Interviewer: The target is [ribosomal protein bS18]-alanine N-acetyltransferase from Bacillota.

Target sequence: MNYRLTPMERAHLPQAAELERQCFSDPWTEAQLAGELDNELLSLSAAVGEDGTVLGYAEVRVILDEGTLERIAVAPRYRRQGIAEALLDAYIQYGREHLAFLTLEVRAGNAPAIALYEKLGFREVGRRKNYYRAEHEDALLMTVEFDRHG

Starting minibinder sequence: SEEEEFLRLGEEMRRRLGVDLNDPEFVRIYRRVMRGNPNPKEAFREAVKVFAAKKFLKAFLKFLEEQ

Computed backbone of the complex, before any changes:
Amino acid sequence: MNYRLTPMERAHLPQAAELERQCFSDPWTEAQLAGELDNELLSLSAAVGEDGTVLGYAEVRVILDEGTLERIAVAPRYRRQGIAEALLDAYIQYGREHLAFLTLEVRAGNAPAIALYEKLGFREVGRRKNYYRAEHEDALLMTVEFDRHG
Amino acid sequence: SEEEEFLRLGEEMRRRLGVDLNDPEFVRIYRRVMRGNPNPKEAFREAVKVFAAKKFLKAFLKFLEEQ
């Protein structure tokens, strides 16, 4: 499906909330997403199809020149089309000139996500034991560092 | 000390981000933050974070438009 990357806007929120329910066991609500959209430290970007369908989105927090991927979701029916990769690559390409690094935390057992992040240049830099307490699962801290100036 | 932290944050903003603290956008943000929480050190700290994030967002949006 043809799509473009665009800043997330309020018109996207109903679909983003539905996407959350499809992707996560503890989905963010539309109200929570609206709060994220109002936060000036957060960048929310969406992959939007030609017909206005929200295929996926990502949220990055920026503090000074340090970026953190807080959330990324792609609708199950649109997976394996490179949408998550495209969203992240936009932040990585921009980050090379504007951020010191981009970092994330991911479940240690999420091999597909880890493989994608490694493909994009993320490397494991730490591990938080039993971070996901309900699942008794570690979190991997993965980071891509940029040569911001040169 | 808080004074040392304040000066360090300002210097980081100049050094890491190349941002002029007299930028009209920074001043507008600082005044807005001061209205909500009239504590000069906290307002400056928050304004620096907001300004840096908005600079990122503005440039990122331009990057997306050029794709």
């Amino acid at each position: 499906m043809n799509y473009r990357l665009t800043p997330m806007e309020r018109a996207h929120l109903p679909q983003a909330a539905e996407l959350e329910r499809q992707c996560f066991s503890d989905p963010w609500t539309e109200a929570q997403l609206a709060g994220e959209l109002d936060n000036e430290l957060l960048s929310l970007s969406a992959a939007v199809g030609e017909d206005g369908t929200v295929l996926g989105y990502a949220e990055v927090r920026v503090i000074l020149d340090e970026g953190t991927l807080e959330r990324i979701a792609v609708a199950p029916r649109y997976r394996r089309q490179g949408i998550a990769e495209a969203l992240l690559d936009a932040y990585i390409q921009y980050g090379r000139e504007h951020l010191a690094f981009l970092t994330l935390e991911v479940r240690a057992g999420n091999a597909p996500a880890i493989a994608l992040y490694e493909k994009l240049g993320f490397r494991e830099v730490g591990r938080r034991k039993n971070y996901y307490r309900a699942e008794h699962e570690d979190a991997l801290l993965m980071t891509v560092e940029f040569d911001r100036h040169g | 000390s808080e004074e040392e932290e304040f000066l360090r944050l300002g210097e980081e903003m100049r050094r890491r981000l190349g941002v002029d603290l007299n930028d009209p956008e920074f001043v507008r943000i600082y005044r807005r933050v001061m209205r909500g929480n009239p504590n000069p050190k906290e307002a400056f700290r928050e304004a620096v974070k907001v300004f840096a994030a908005k600079k990122f967002l503005k440039a990122f949006l331009k990057f997306l438009e050029e794709q």

Designer: All structures and binding effects here are computed predictions, not laboratory measurements.

Interviewer: What does V50I do in the binder?

Designer: V50, in the binder's third helix, rests against target E40. The substitution is computed to be neutral, so the starting design remains the current lead. Isoleucine touches the same glutamate, and its extra carbon apparently finds nothing new to do.

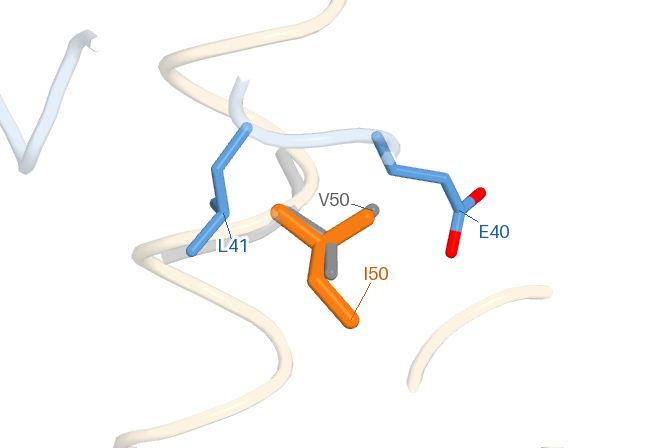
Binder V50I beside target E40 and L41, with the old side chain gray, the new one orange and target residues blue. Throughout, dashed lines are the polar contacts of just the one model drawn; a bond that most other predictions lack is treated as absent in the text.

Interviewer: How about R16D/R32Y/L57T/A59Y?

Designer: R16, in the binder's first helix, forms a salt bridge with target D65 and a backbone hydrogen bond to target R148, despite their like charges. Binder R32, in the second helix, pairs with target E40, while L57 and A59 in the third meet target S43 and Y94, respectively. This variant is computed to be unfavorable and is dropped. It has no reliably predicted placement on the target. Aspartate near target D65 could be repelled, but no single substitution can be blamed.

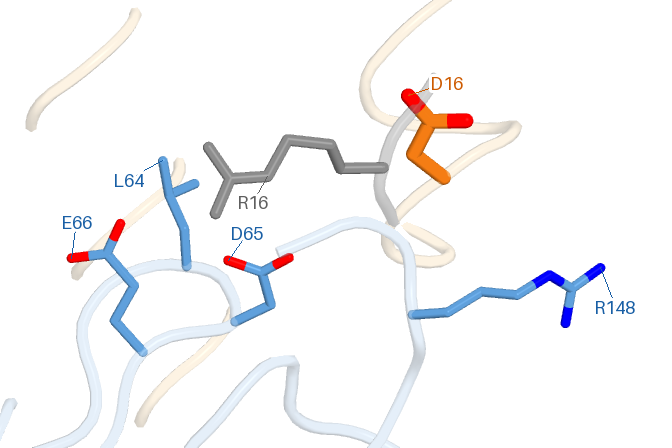
Binder R16D with target L64, D65, E66 and R148.

Interviewer: Back at binder position 50, what about V50N?

Designer: The valine lies against target E40, and replacing it with asparagine is computed to be unfavorable. The binding arrangement becomes uncertain, and valine stays. Asparagine is polar and a poor helix former, so it may suit this packed helical position less well.

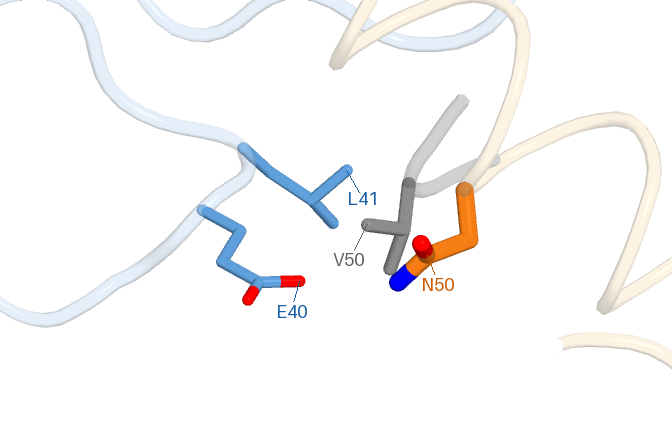
Binder V50N near target E40 and L41.

Interviewer: And V50F?

Designer: This puts a ring in place of the same valine beside target E40. It is computed to be neutral and is not kept. Phenylalanine reaches target L41 as well as E40, but binder K54 loses its salt bridge to E40. The gain and loss may offset each other.

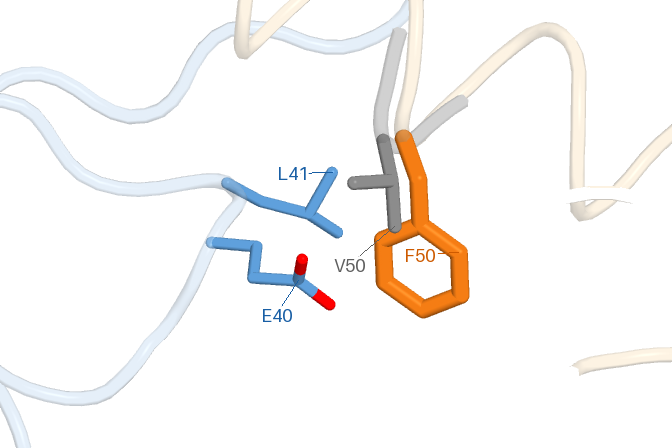
Binder V50F alongside target E40 and L41.

Interviewer: What happens with E12M?

Designer: E12, in the binder's first helix, has no consistent partner on the target. The computed result is essentially unchanged, so glutamate stays. Methionine settles against target L64, but binder R16 loses its hydrogen bond to target R148, and binder L17 and F56 lose contact with target D65 and Y91, respectively. Those losses may cancel the new hydrophobic packing.

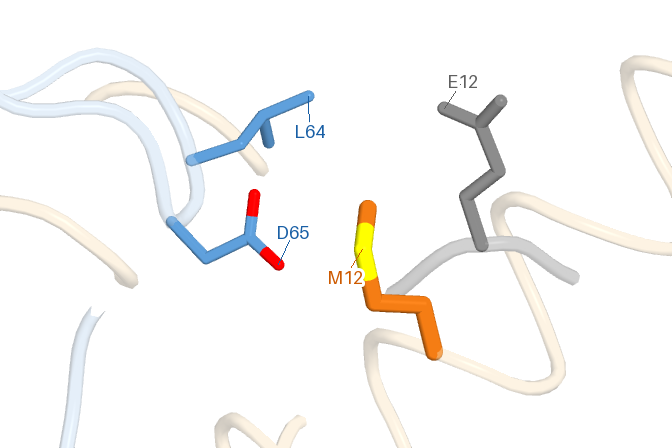
Binder E12M with target L64 and D65.

Interviewer: How does L57P fare?

Designer: Binder L57 sits within the third helix, against target S43. Proline there is computed to be unfavorable and is discarded. No dependable bound arrangement emerges. Proline lacks the backbone amide hydrogen that a helix uses for hydrogen bonding, so it probably distorts the helix carrying most of the interface.

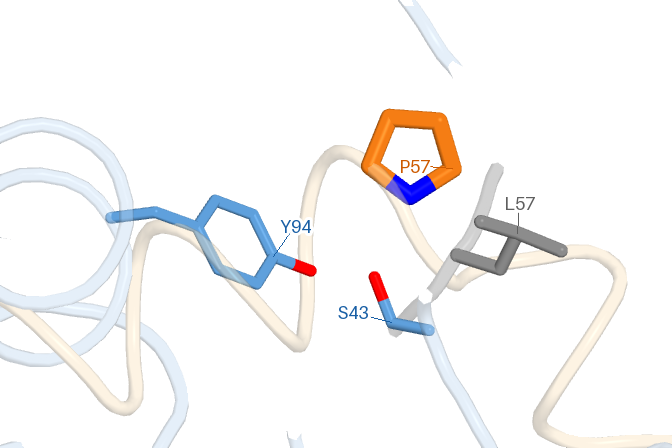
Binder L57P, overlaid on the earlier design's pose, with target S43 and Y94.

Interviewer: What about K55R?

Designer: K55, in the binder's third helix, only grazes target Y94. The swap is computed to be neutral, leaving the current lead in place. Arginine grazes Y94 too, while binder F56 loses contact with target Y91. Keeping the same charge at the interface's edge probably changes little.

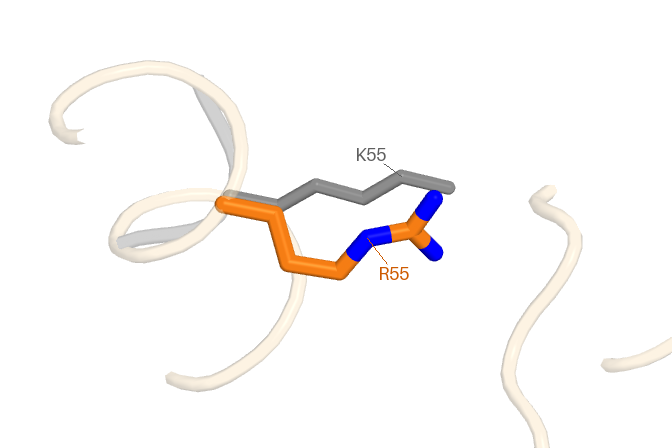
Binder K55R, with no target residue close enough to be drawn.

Interviewer: And Q67M, at the binder's C-terminus?

Designer: Q67 lies beyond the third helix, without a lasting target contact. Methionine is computed to make no real difference and is not adopted. It brushes target L5 and A90, and binder F56 again loses target Y91. A chain end may be too mobile to profit from such light contact.

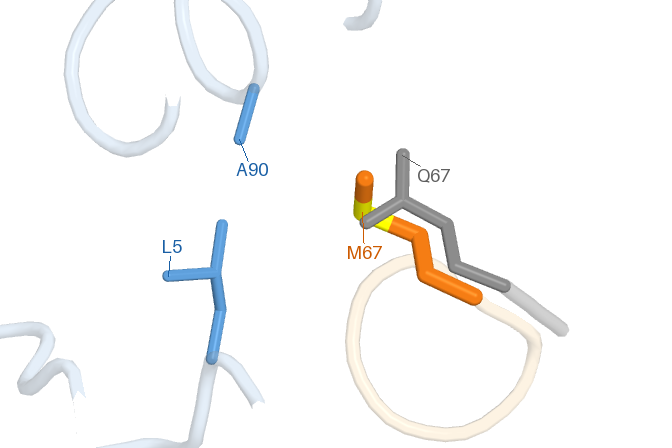
Binder Q67M near target L5 and A90.

Interviewer: What does L64Y do in the binder?

Designer: The binder's own L64, late in the third helix, nestles against L5 and T6 on a target strand. The substitution is computed to be unfavorable, so leucine stays. The complex is too uncertain to assign new contacts. Tyrosine's larger, more rigid side chain may be hard to accommodate without shifting the helix.

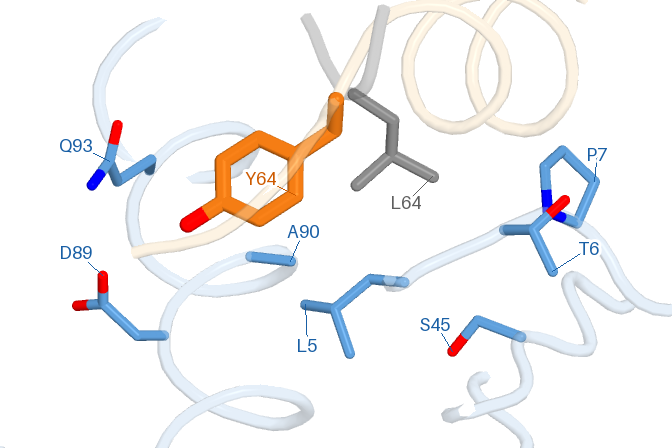
Binder L64Y among target L5, T6, P7, S45, D89, A90 and Q93.

Interviewer: K49E reverses a charge. What follows?

Designer: K49, in the binder's third helix, makes only glancing contact with target L41. The reversal is computed to be neutral and is not carried forward. Glutamate lies against target I63 and L64, while binder R16 loses its hydrogen bond to target R148. Neither side chain forms a salt bridge here, which may be why the charge matters little.

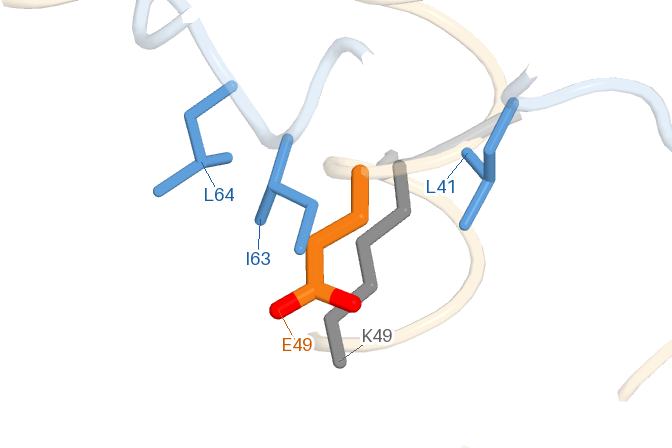
Binder K49E with target L41, I63 and L64.

Interviewer: How about L61R?

Designer: L61, in the binder's third helix, leans on target P7. This substitution is computed to be strongly favorable, and the variant becomes the current lead. Arginine keeps the P7 contact and adds a salt bridge to E9 in a target loop. The likely advantage is that its long hydrocarbon stem does leucine's job while its charged tip reaches a new partner.

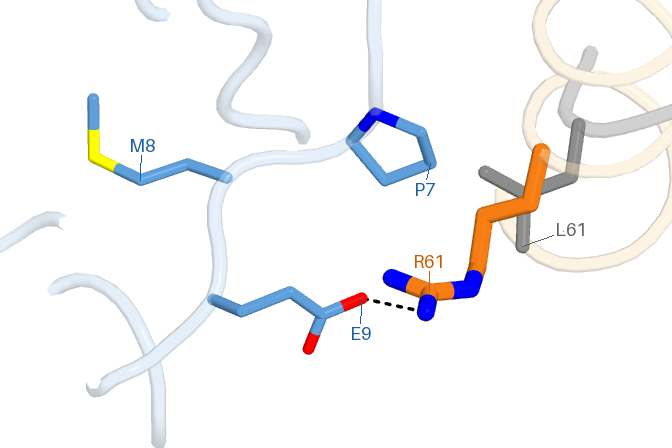
Binder L61R beside target P7, M8 and E9.

Interviewer: On that background, what does K54L do?

Designer: Binder K54 forms a salt bridge from the third helix to target E40. Leucine is computed to be unfavorable, so lysine is retained. The new side chain still touches E40 but cannot pair with its charge. Losing that pairing with nothing in return is the probable cost.

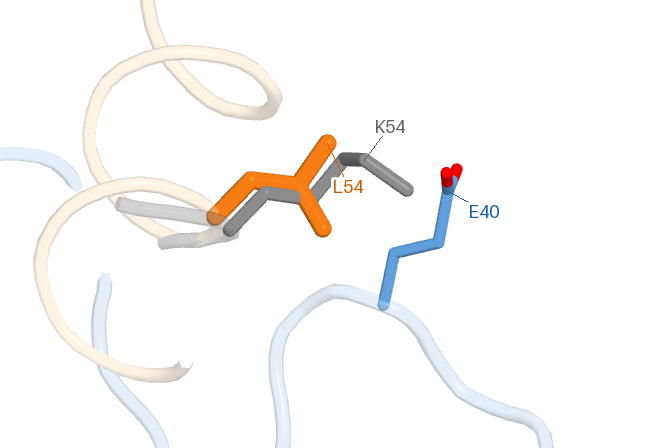
Binder K54L next to target E40.

Interviewer: And V48M?

Designer: V48, in the binder's third helix, just skims target L64. The variant is computed to be on a par with the current lead, which stands. Methionine also only skims that leucine, suggesting that extra length buys no useful packing here.

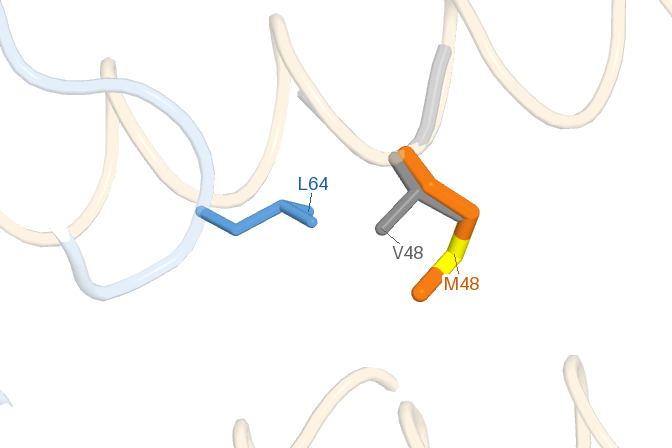
Binder V48M near target L64.

Interviewer: What comes of A59G?

Designer: In the current lead, A59 on the third helix has only marginal contact with target Y94. Glycine is computed to be favorable, so it joins L61R in the current lead. Its contact with Y94 is marginal too, and the contacts do not explain the gain. Glycine usually destabilizes helices, so I would not generalize from it.

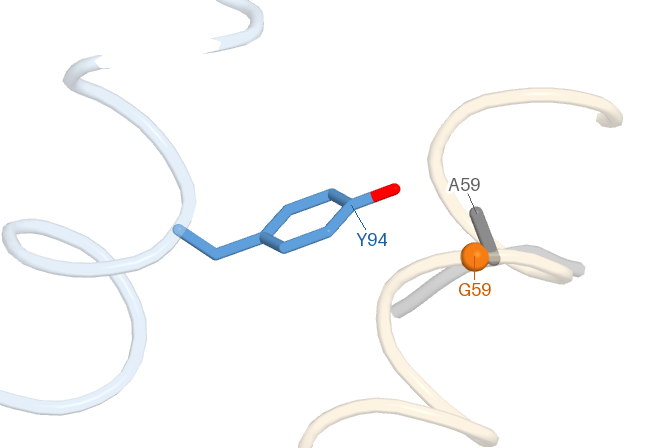
Binder A59G beside target Y94.

Interviewer: What about F63D?

Designer: F63, in the binder's third helix, covers A90, Q93 and Y94 on a target helix. The change is computed to be unfavorable and is set aside. Aspartate touches only Y94, although binder F60 gains a backbone hydrogen bond to that tyrosine. A short, charged side chain probably cannot replace the ring's broad nonpolar surface.

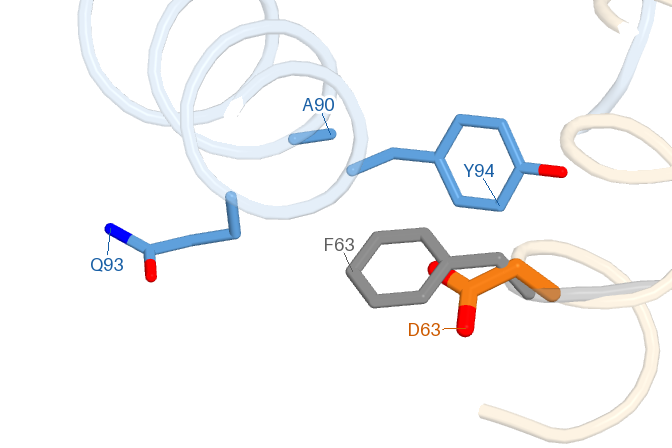
Binder F63D with target A90, Q93 and Y94.

Interviewer: How does V50I/F56V/L57F/L64Y compare?

Designer: All lie in the binder's third helix. In the current lead, V50 touches target E40, and F56 sits among target V62, Y91, Y94, H98 and L99. Binder L57 meets target L42 and S43, and binder L64 meets target L5, T6 and P7. The combination is computed to be strongly unfavorable and is rejected.

Binder I50 keeps target E40, but V56 no longer reaches target Y91 or H98. Binder F57 adds target L41 and V62, Y64 adds a hydrogen bond to target S45, and F60 picks up target S43. Meanwhile, binder K54 and R61 lose their salt bridges. Thinner packing at 56 and lost charge pairs may outweigh the additions, though the individual effects cannot be separated.

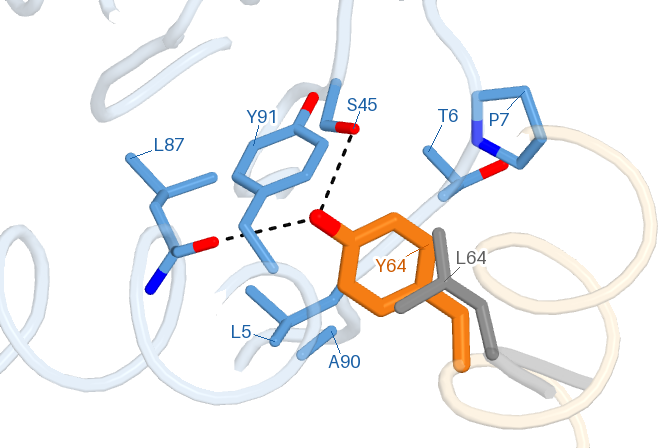
Binder L64Y with target L5, T6, P7, S45, L87, A90 and Y91.

Interviewer: And K41L/K49L/V50I/L57R?

Designer: These are also in the binder's third helix. K41 has no regular target partner, K49 now lies against target I63 and L64, V50 against target E40, and L57 against target L42 and S43. Together the substitutions are computed to be favorable, and all enter the current lead.

Binder L41 still has no partner, L49 touches target L64, and I50 touches target E40. Binder R57 lies along target E40 and S43 and hydrogen bonds to the E40 backbone. Elsewhere, binder R16 gains a salt bridge to target E66 and F56 reaches target S43, while binder K54 loses its bridge to E40. The new polar contacts may more than repay that loss, but the credit belongs to the set.

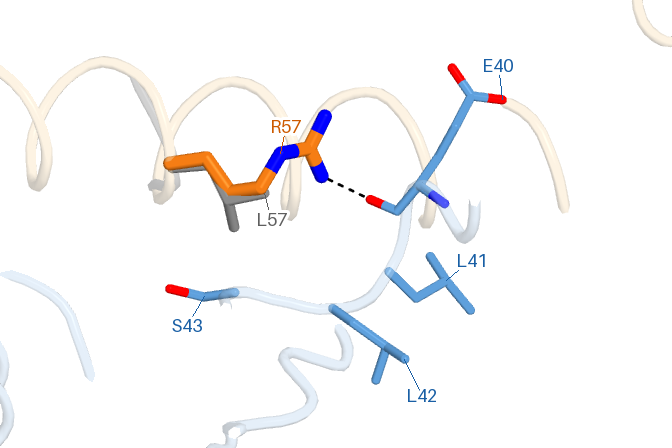
Binder L57R beside target E40, L41, L42 and S43.

Interviewer: What does F56Y do?

Designer: Binder F56 is now surrounded by target S43, V62, Y91, Y94 and L99. Adding the hydroxyl is computed to be unfavorable, so phenylalanine stays. Tyrosine trades target Y91 for H98. Binder R57 leaves target S43 and moves its hydrogen bond from the backbone of target E40 to that of N39, while binder K54 regains its packing and salt bridge with E40. This largely hydrophobic pocket may accept the hydroxyl only by disturbing nearby contacts.

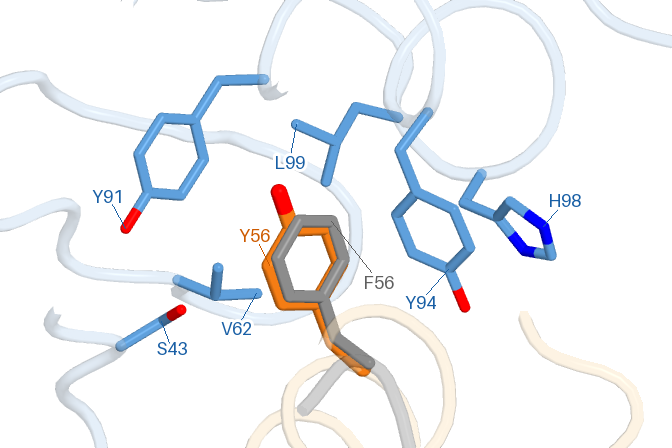
Binder F56Y among target S43, V62, Y91, Y94, H98 and L99.

Interviewer: How about G36E/I50V/R61L/F63G?

Designer: G36, in the binder's second helix, has no stable target contact. Binder I50 touches target E40, R61 engages target P7 and E9, and F63 covers target A90, Q93 and Y94. This variant is computed to be unfavorable, and the current lead holds.

Binder E36 finds no partner and V50 keeps target E40. Binder L61 retains target P7 without the E9 salt bridge, and G63 has no lasting contact. Binder K54 re-engages target E40 and F60 reaches target S45, but F56 loses target S43 and R57 loses its hydrogen bond. The changes at 61 and 63 are plausible causes, given L61R and F63D, though neither is isolated here.

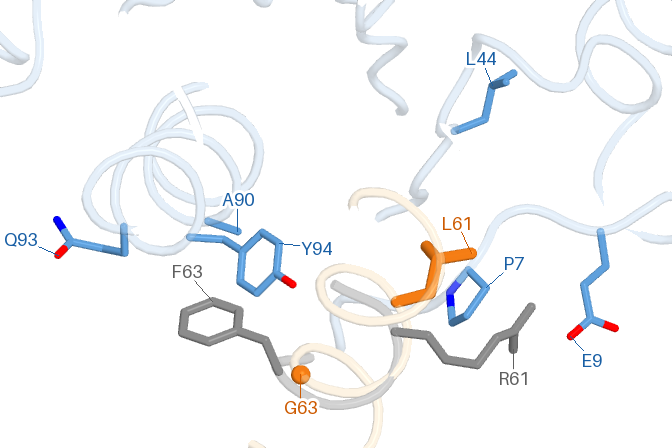
Binder R61L/F63G with target P7, E9, L44, A90, Q93 and Y94.

Interviewer: Which design comes out best overall?

Designer: The one carrying K41L/K49L/V50I/L57R/A59G/L61R. Relative to the start, it is computed to be strongly favorable, and its interface is predicted with confidence.

Its sequence is: SEEEEFLRLGEEMRRRLGVDLNDPEFVRIYRRVMRGNPNPLEAFREAVLIFAAKKFRKGFRKFLEEQ

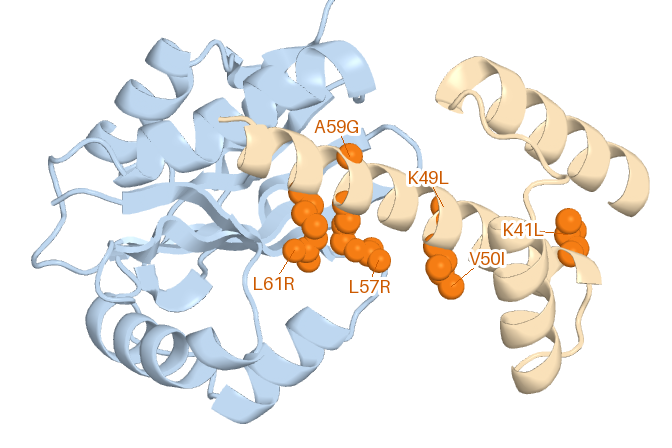
The whole final complex, with the target pale blue, the binder pale orange and side chains that differ from the start as orange spheres.

Interviewer: So what does this target want from a binder?

Designer: The predictions favor a helix with a hydrophobic face bordered by positive charges. On the binder, that means phenylalanine at 56 for the pocket around target V62, Y91, Y94 and L99, and phenylalanines at 60 and 63 along the target helix bearing A90 and Y94. Leucine at 64 suits target L5, T6 and P7. Nonpolar binder residues at 17, 49 and 52 gather around target L64, binder A53 meets target L41, and binder position 50 accepts valine, isoleucine or phenylalanine.

The clearest predicted gain is arginine at binder position 61, pairing with target E9. Binder R16 pairs with target D65 and E66, while binder R32 and R57 engage target E40, although none of these is varied alone.

The predictions disfavor proline within the binding helix, asparagine at 50, tyrosine at 56 or 64, aspartate at 63, and giving up a salt bridge without compensation. Extra contacts tend to bring no predicted benefit when they displace existing ones. The favored pattern is to keep the hydrophobic packing while reaching the target's nearby acidic residues.